# Side-chain substitutions in a nanobody against an acyl carrier protein

The starting design was a 121-residue nanobody (VHH) that sat against a largely helical face of a Streptomyces acyl carrier protein, using all three CDR loops. Both the structures and the outcomes described here were computed with a predictive model, not measured.

Target sequence: MTVPTVPTREEIVAQLAEILHEVAGVVPAEVTEEKSLVEELDVDSLAMAEVIVVAEERFGIELPEEEMKDMRTVLDIVIRVEKRAAS

Starting nanobody: QVQLVESGGGLVQPGGSLRLSCAASGITSGYNFMGWYRQAPGKQRELVARSYTSSRSKYADSVKGRFTISRDNDKSTVYLQMNSLKPEDTAVYYCNIREFPPGTFDGTDSWGQGTQVTVSS

A model of the two together, with the target as the first chain:
Amino acid sequence: MTVPTVPTREEIVAQLAEILHEVAGVVPAEVTEEKSLVEELDVDSLAMAEVIVVAEERFGIELPEEEMKDMRTVLDIVIRVEKRAAS
Amino acid sequence: QVQLVESGGGLVQPGGSLRLSCAASGITSGYNFMGWYRQAPGKQRELVARSYTSSRSKYADSVKGRFTISRDNDKSTVYLQMNSLKPEDTAVYYCNIREFPPGTFDGTDSWGQGTQVTVSS
């Protein structure tokens, strides 16, 4: 990687939409930051664990799985990616 | 309450192999992750290997290519095959299970009491 830049929120959401599609079959166009992972996108705990592992790889960050309980919306993941990518 | 019983630890020469087993009982959720952590004297407990789904596992960088986690769901047992052991692998190895109620990401951890692995000539 030449010069690391902190991804924009829009870039993070787009990458998460791809991950959610790959892992859980979510339609990427339905992924917006305010969407509920369980209630609106139908993501269960097994799919969520896989999303976290893939996100760690793609963003080059660590997302502790004990924080899963605090990730109710797409935005909750986005905020954590932003925080870890900026550090 | 989930109970975890580790076995298979011991003393082994550098370059040797051990296979750890962890038998779980009392599992109450169909959604759970199983894994192995270790703690060396004076160090914090660290992840060694984690089995998430049937096809997804995670390993500490220090053990990649040498250790393999596997799971037998019929026996509720997780294994850690440890090859090419080094003195740096000396630690107490703990089995862990994290259970998730349906519809929630709030997991509950259960831990074994640990099994000692010592790599020394």
């Amino acid at each position: 990687m030449t010069v690391p830049t902190v991804p924009t929120r829009e870039e993070i959401v787009a990458q998460l939409a791809e991950i959610l599609h790959e892992v859980a079959g979510v339609v990427p166009a339905e992924v917006t930051e305010e969407k509920s992972l369980v209630e609106e996108l139908d993501v269960d705990s097994l799919a969520m664990a896989e999303v976290i592992v893939v996100a760690e790889e793609r963003f080059g960050i660590e997302l502790p799985e004990e924080e899963m309980k605090d990730m109710r919306t797409v935005l909750d993941i986005v905020i954590r990616v932003e925080k870890r990518a900026a550090s | 309450q989930v109970q975890l019983v580790e076995s298979g630890g011991g003393l082994v020469q550098p370059g040797g192999s051990l296979r750890l087993s962890c038998a779980a009982s009392g599992i109450t959720s169909g959604y759970n992750f199983m894994g192995w952590y270790r703690q060396a004297p004076g160090k914090q407990r660290e992840l060694v290997a984690r089995s998430y789904t049937s096809s997804r596992s995670k390993y500490a960088d220090s053990v990649k290519g040498r250790f393999t986690i596997s799971r037998d769901n019929d026996k509720s047992t997780v294994y850690l095959q440890m090859n090419s052991l080094k003195p740096e692998d000396t630690a107490v190895y703990y089995c862990n299970i994290r259970e998730f109620p349906p519809g929630t990401f709030d997991g509950t951890d259960s831990w074994g009491q640990g099994t000692q692995v010592t790599v020394s000539s």

Residues are numbered sequentially along each chain, without an antibody numbering scheme. In CDR1, Y31 lay against target L46, and F33 against target A49, E65 and M68. Binder R50, R56, K58 and R98 formed salt bridges with target glutamates, while F105 of CDR3 occupied a mostly hydrophobic patch around target V38, M48 and M68.

## R56L and F105L

In CDR2, R56 formed a salt bridge with target E50. F105 covered target L37, V38, V43, D44, S45, M48 and M68, and made a backbone hydrogen bond with target K69. Replacing both with leucine was predicted to boost binding greatly, and this variant became the current lead.

L56 touched target E50 and V53, while L105 retained target V38, S45, M48 and M68. Binder Y37 gained a hydrogen bond to target E66. Leucine may have suited the nonpolar V53, although neither substitution could be credited alone.

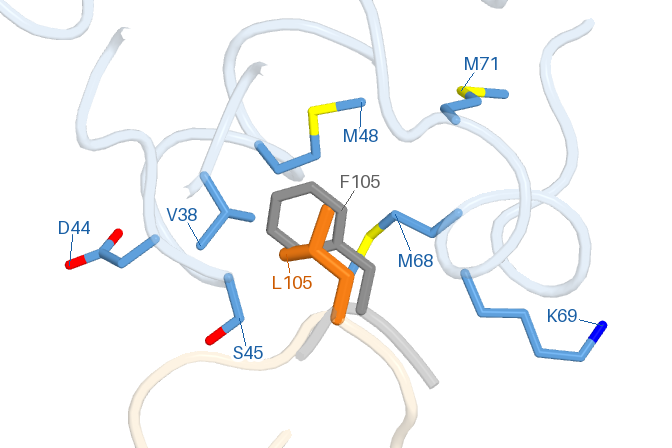
F105L near target V38, M48 and M68, with the old side chain gray, the new one orange and target residues blue. Each close-up shows one of several predicted models, with close polar atoms joined by dashes; the text follows the consensus of the predictions, so the two can differ.

## Y52V and R98N

Binder Y52 rested on target A49 and V53, and R98 paired with target E65. The predicted effect of these substitutions was strongly negative. No reliable binding arrangement emerged, perhaps because an aromatic surface and a positive charge were removed together.

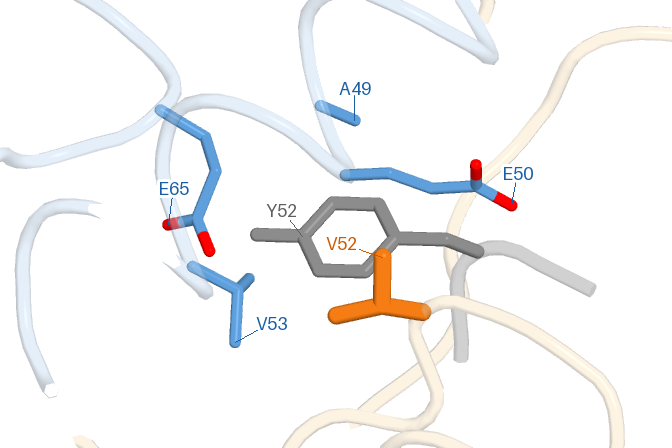
Y52V beside target A49, E50, V53 and E65.

## R98K and L105Y

This variant altered R98, the partner of target E65, and L105 in the hydrophobic patch. A large boost in binding was predicted, making it the current lead.

K98 preserved the salt bridge, although binder Y37 lost its hydrogen bond. Y105 kept the leucine's contacts, added target L37 and V43, and hydrogen-bonded to the V43 backbone. A ring that filled the patch while offering a hydroxyl at its edge was a plausible explanation, but the lysine may also have contributed.

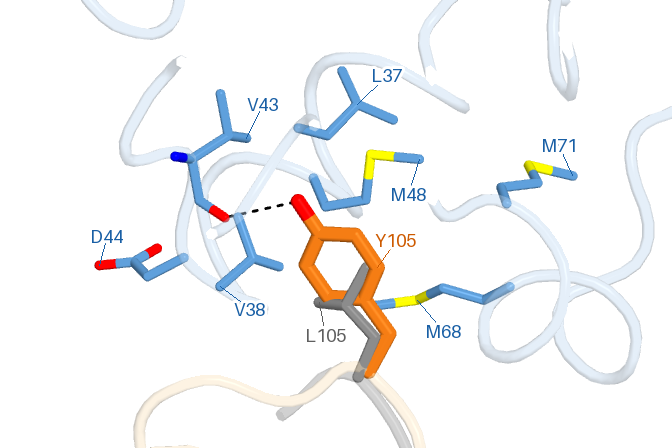
L105Y among target L37, V38, V43, M48 and M68.

## N32S and D106E

Binder N32 only grazed target L46, while D106 lay against target K69. Together the substitutions were predicted to diminish binding. E106 still met K69, but S32 had no consistent partner and binder Y31 lost target D44, suggesting a shift in CDR1.

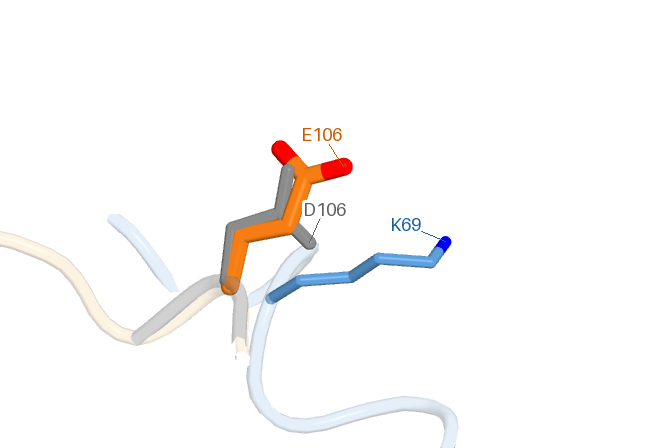
D106E next to target K69.

## G103S and D106E

Here D106, the neighbor of target K69, changed along with G103, which brushed target V38. Predicted binding fell sharply. S103 remained peripheral, E106 scarcely reached K69, and binder K98 lost its salt bridge to target E65. Replacing a flexible glycine may have altered the loop in this setting.

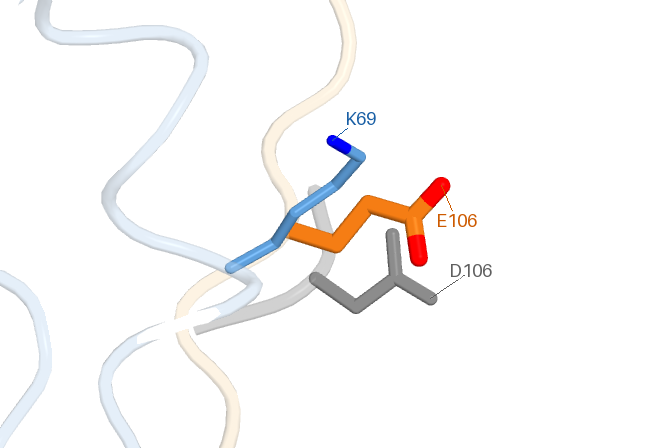
D106E and target K69.

## Y31F, F33L and F100L

Binder Y31 touched target D44 and L46, F33 spanned target L46, A49, E65 and M68, and F100 met target S45 and M68. Trimming all three had a large negative predicted effect.

F31 retained only target L46, L33 kept target A49 and E65, and L100 was left with a backbone hydrogen bond to target S45. With both leucines out of contact with target M68, the combined loss of packing was probably costly.

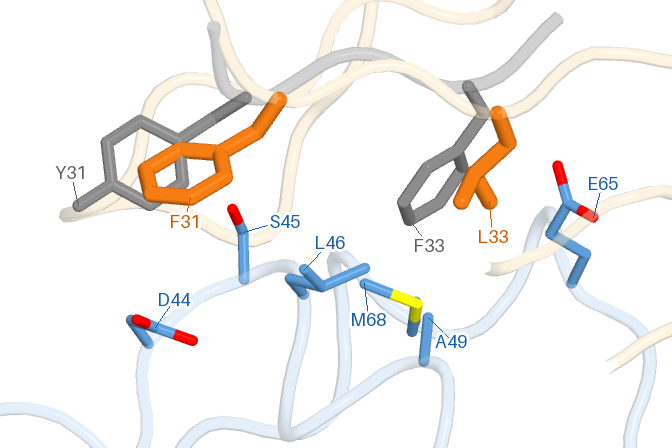
F33L and Y31F near target D44, L46, A49, E65 and M68.

## F100L and D106E

F100, against target S45 and M68, was next replaced together with D106, against target K69. The predicted effect was negative. L100 kept S45 but lost M68, and E106 stayed on K69. New hydrogen bonds, from binder Y31 to target D44 and binder Y52 to target E65, apparently did not compensate.

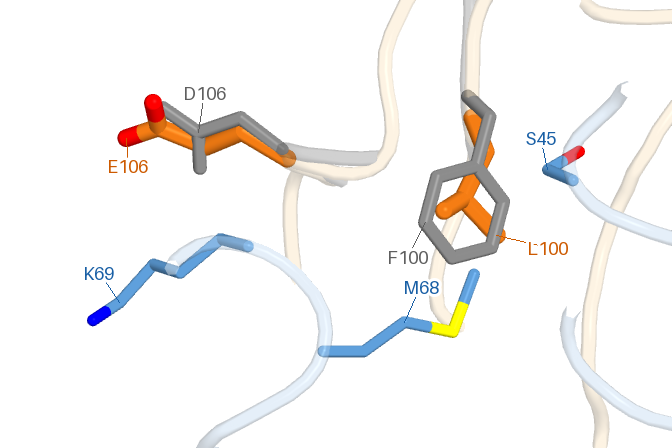
F100L and D106E with target S45, M68 and K69.

## L56V and F100W

Binder L56 contacted target E50 and V53, and F100 contacted target S45 and M68. Shortening the first and enlarging the second was predicted to diminish binding severely. The model found no dependable placement, so crowding by tryptophan or poor reach by valine remained conjecture.

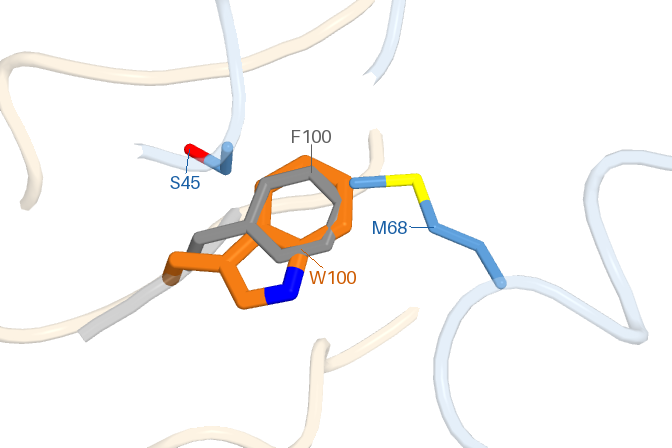
F100W near target S45 and M68, with the variant laid onto the earlier design's pose.

## L56R and Y105F

Two starting residues returned, replacing L56 on target E50 and V53, and Y105 with its hydrogen bond to target V43. The predicted effect was strongly negative.

R56 formed a salt bridge with target E57, and F105 still covered the patch. However, the V43 hydrogen bond disappeared, as did the bridge between binder K98 and target E65. This suggested that a new ion pair could not simply stand in for the lost interactions.

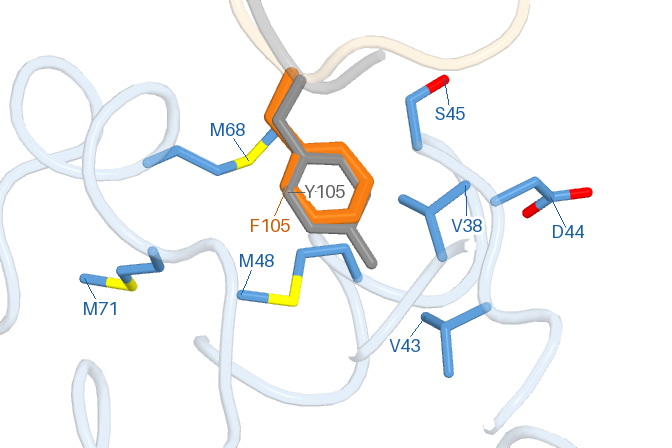
Y105F among target V38, V43, M48 and M68.

## F100L, G103S and D106E

Three CDR3 residues changed together: F100 on target S45 and M68, G103 at the fringe of target V38, and D106 on target K69. The combination was predicted to boost binding and became the current lead.

L100 touched S45, S103 brushed V38, and E106 met K69. Binder Y31 and Y52 gained hydrogen bonds to target D44 and E65, respectively, and binder T53 met target L46. Binder F33 lost target E65, and L56 lost target V53.

The same hydrogen bonds had appeared with F100L and D106E alone, so they did not explain the gain. Since both pairs tested from this trio had fared poorly, the substitutions probably acted jointly on loop shape.

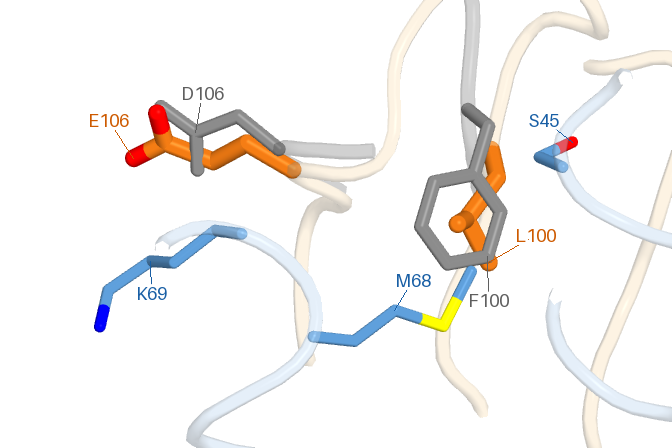
F100L and D106E beside target S45, M68 and K69.

## T53W and L56I

In CDR2, T53 rested on target L46 and L56 on target E50. These substitutions were predicted to diminish binding greatly. W53 kept L46 and added a backbone hydrogen bond to E50, while I56 reached target V53. Yet binder F33 lost target M68 and K98 lost its bridge to target E65, so the local gains may have displaced the wider interface.

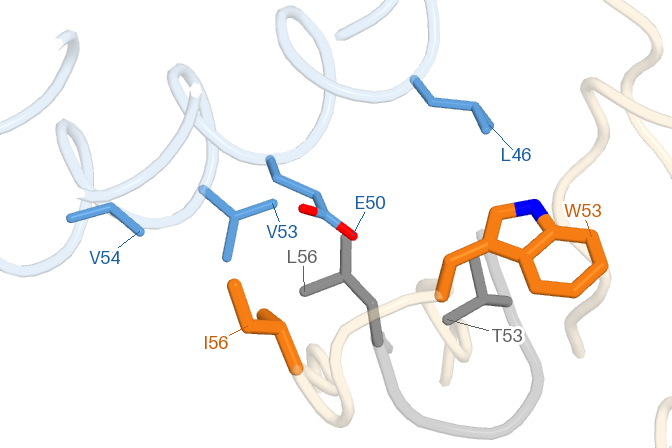
L56I and T53W near target L46, E50, V53 and V54.

## Y52F and Y105F

Binder Y52 touched target A49 and hydrogen-bonded to target E65, while Y105 hydrogen-bonded to the target V43 backbone. Removing both hydroxyls had a large negative predicted effect. The hydrogen bonds vanished, F105 lost target L37 and V38, and the K98 salt bridge broke. The hydroxyls may have helped to position the rings.

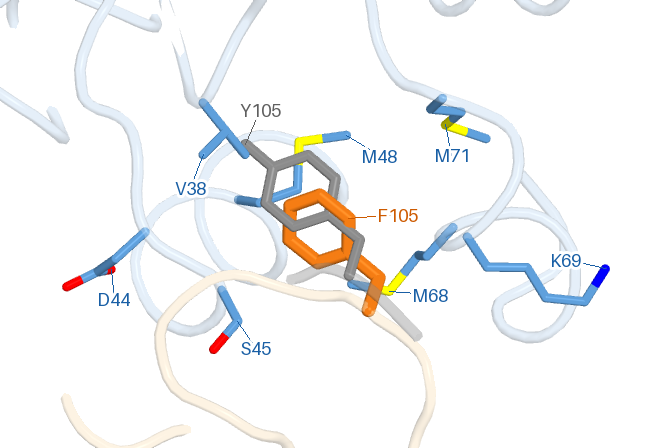
Y105F near target V38, S45, M48, M68 and K69.

## Y105R and E106K

Positive charges replaced Y105 in the hydrophobic patch and E106 beside target K69. Predicted binding dropped steeply, and no convincing complex was obtained. Arginine probably suited the nonpolar surface poorly, and lysine may have been repelled by K69.

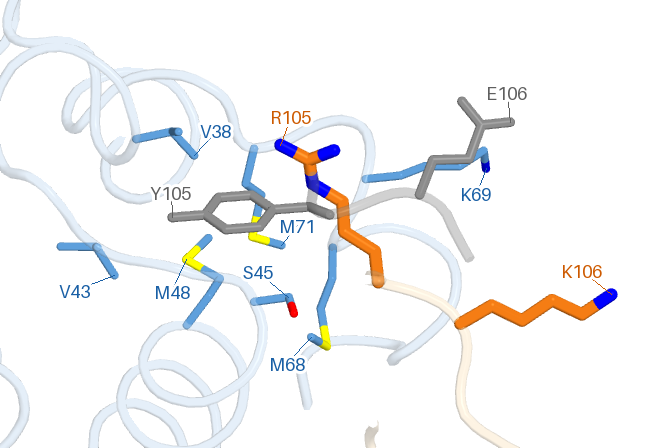
Y105R and E106K with target V38, M48, M68 and K69.

## Y52V and Y105F

This variant changed Y52, on target A49 and E65, and Y105, bonded to target V43. It was predicted to diminish binding substantially. V52 touched target A49 and E50, and F105 kept the tyrosine's packing contacts. Both hydrogen bonds were gone, however, and binder F33 left target M68, suggesting that occupying the patch was not sufficient.

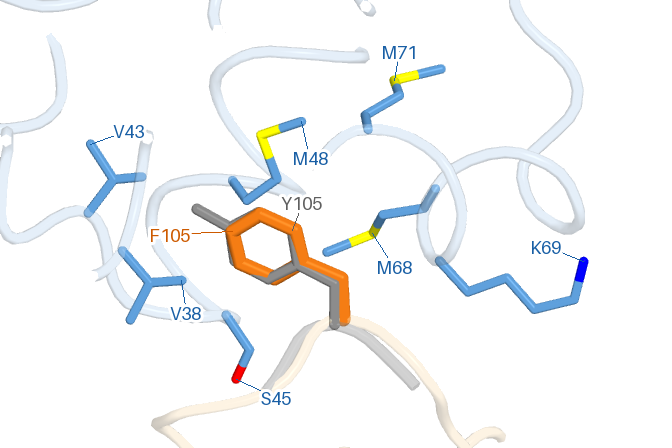
Y105F beside target V38, V43, M48 and M68.

## L100F, P102A and E106D

Binder L100 touched target S45, P102 made a backbone hydrogen bond with that serine, and E106 met target K69. The predicted effect of replacing them was negative.

F100 regained target M68 and D106 kept K69, but A102 merely skimmed target V38. The S45 bond was lost, along with the hydrogen bonds from binder Y31 and Y52. Proline's rigidity may have helped hold the loop against S45.

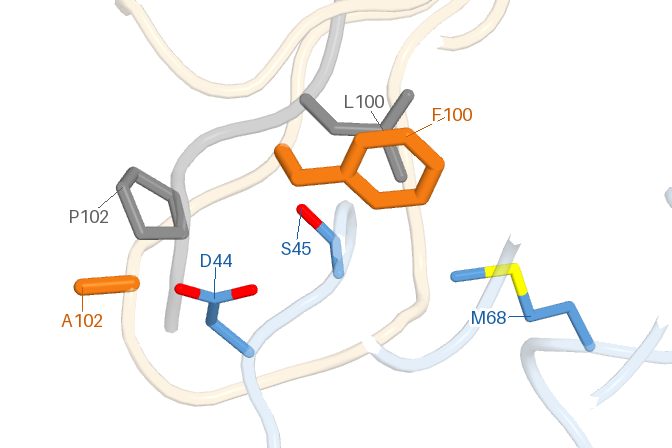
L100F and P102A near target D44, S45 and M68.

## Y52W and Y105L

Binder Y52, on target A49 and E65, was enlarged, while Y105 in the hydrophobic patch was shortened. Binding was predicted to diminish markedly, with no trustworthy pose. Leucine at 105 had been accommodated earlier, so the tryptophan or the altered loop context may have mattered.

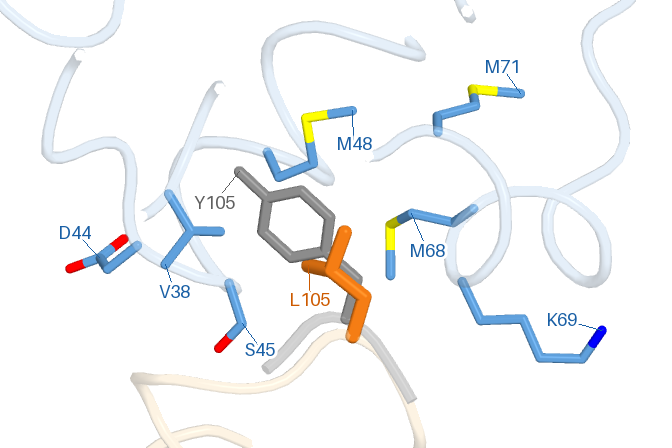
Y105L among target V38, S45, M48 and M68.

## F33H and E106Q

Binder F33 covered target L46, A49 and M68, and E106 lay against target K69. These substitutions had a strongly negative predicted effect. H33 retained only L46, Q106 still touched K69, and the K98 salt bridge was lost. A polar ring probably matched this hydrophobic surface less well, and glutamine gave up the charge complementing K69.

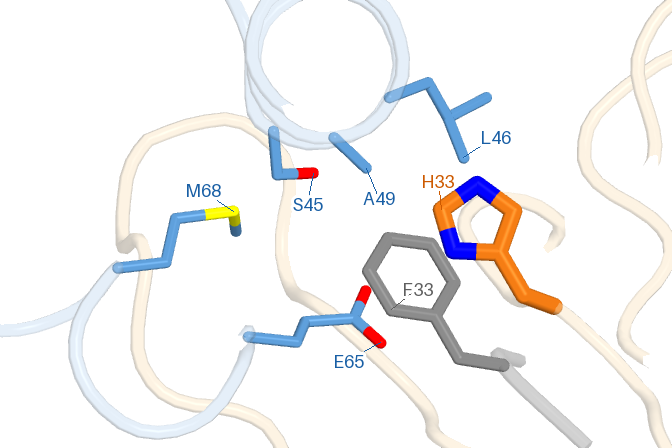
F33H near target L46, A49 and M68.

## L56F and K58I

Binder L56 touched target E50, while K58 lay on target V53 and paired with target E56. A large decline in binding was predicted. The nanobody could not be placed with confidence, possibly because of the added bulk or the removal of lysine's charge.

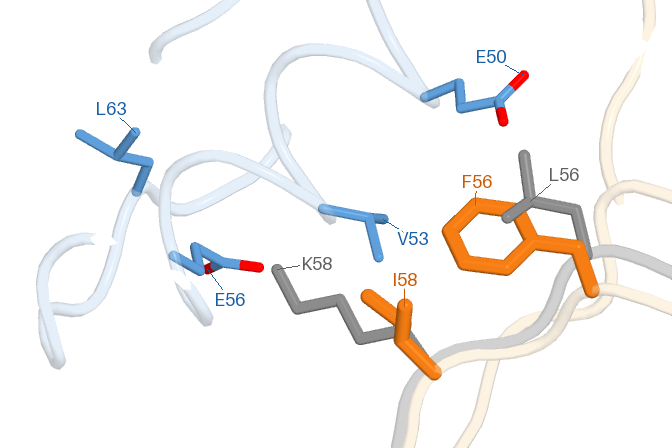
L56F and K58I near target E50, V53 and E56, with the variant laid onto the earlier design's pose.

## Y31R and L100F

Binder Y31 hydrogen-bonded to target D44 and touched target L46, while L100 rested on target S45. The predicted effect was large and negative.

R31 formed a salt bridge with D44 and a hydrogen bond with S45, but left L46. F100 moved onto target L46 and A49, binder F33 lost target M68, and P102 lost its bond to S45. The new polar contacts apparently failed to offset this rearrangement.

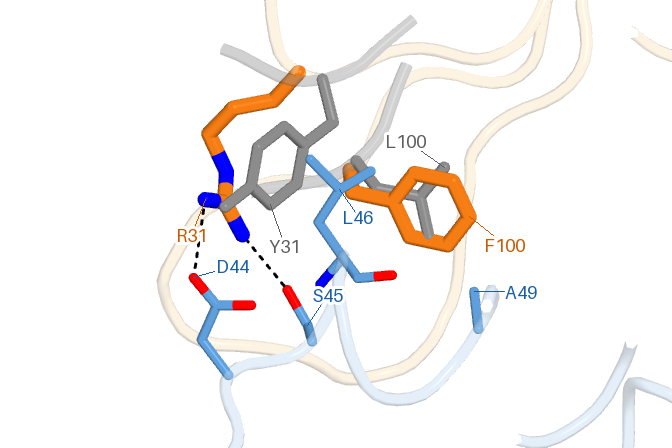
Y31R and L100F near target D44, S45, L46 and A49, with the old binder laid onto the new pose.

## The resulting design

The best design overall was the lead produced by F100L, G103S and D106E. Relative to the start, it carried R56L, R98K, F100L, G103S, F105Y and D106E. Its interface was modelled with confidence, and its predicted binding was far stronger than that of the starting nanobody.

Final sequence: QVQLVESGGGLVQPGGSLRLSCAASGITSGYNFMGWYRQAPGKQRELVARSYTSSLSKYADSVKGRFTISRDNDKSTVYLQMNSLKPEDTAVYYCNIKELPPSTYEGTDSWGQGTQVTVSS

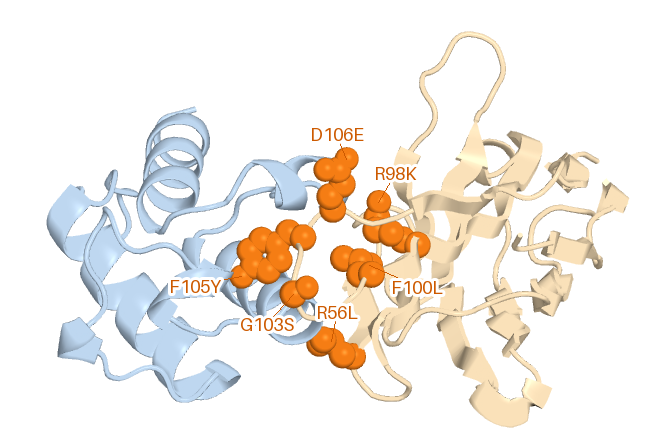
The final complex, with the target pale blue, the binder pale orange and side chains that differ from the start shown as orange spheres.

## What the predictions favored

Because substitutions were made in groups, preferences at individual positions remained inferences. The predictions favored aromatic packing with hydrogen bonds at its edges. Tyrosine at binder 105 covered target L37, V38, M48 and M68 while bonding to the V43 backbone. Phenylalanine at binder 33 covered target L46, A49 and M68, and tyrosines at binder 31 and 52 reached target D44 and E65.

Around this core, the favored design placed positive binder residues against target acids: R50 and K98 at E65, and K58 at E56. Binder 106 stayed acidic beside target K69, whereas leucine was preferred at binder 56 despite the nearby target E50. In CDR3, L100, S103 and E106 were favored as a set, with P101 and P102 making backbone hydrogen bonds to target S45.

The predictions disfavored variants that removed the tyrosine hydroxyls, put charge into the hydrophobic patch, shrank binder F33, or added bulky rings in CDR2 or at binder 100. New contacts did not make up for loss of the salt bridge between binder K98 and target E65, which accompanied several of the largest predicted declines.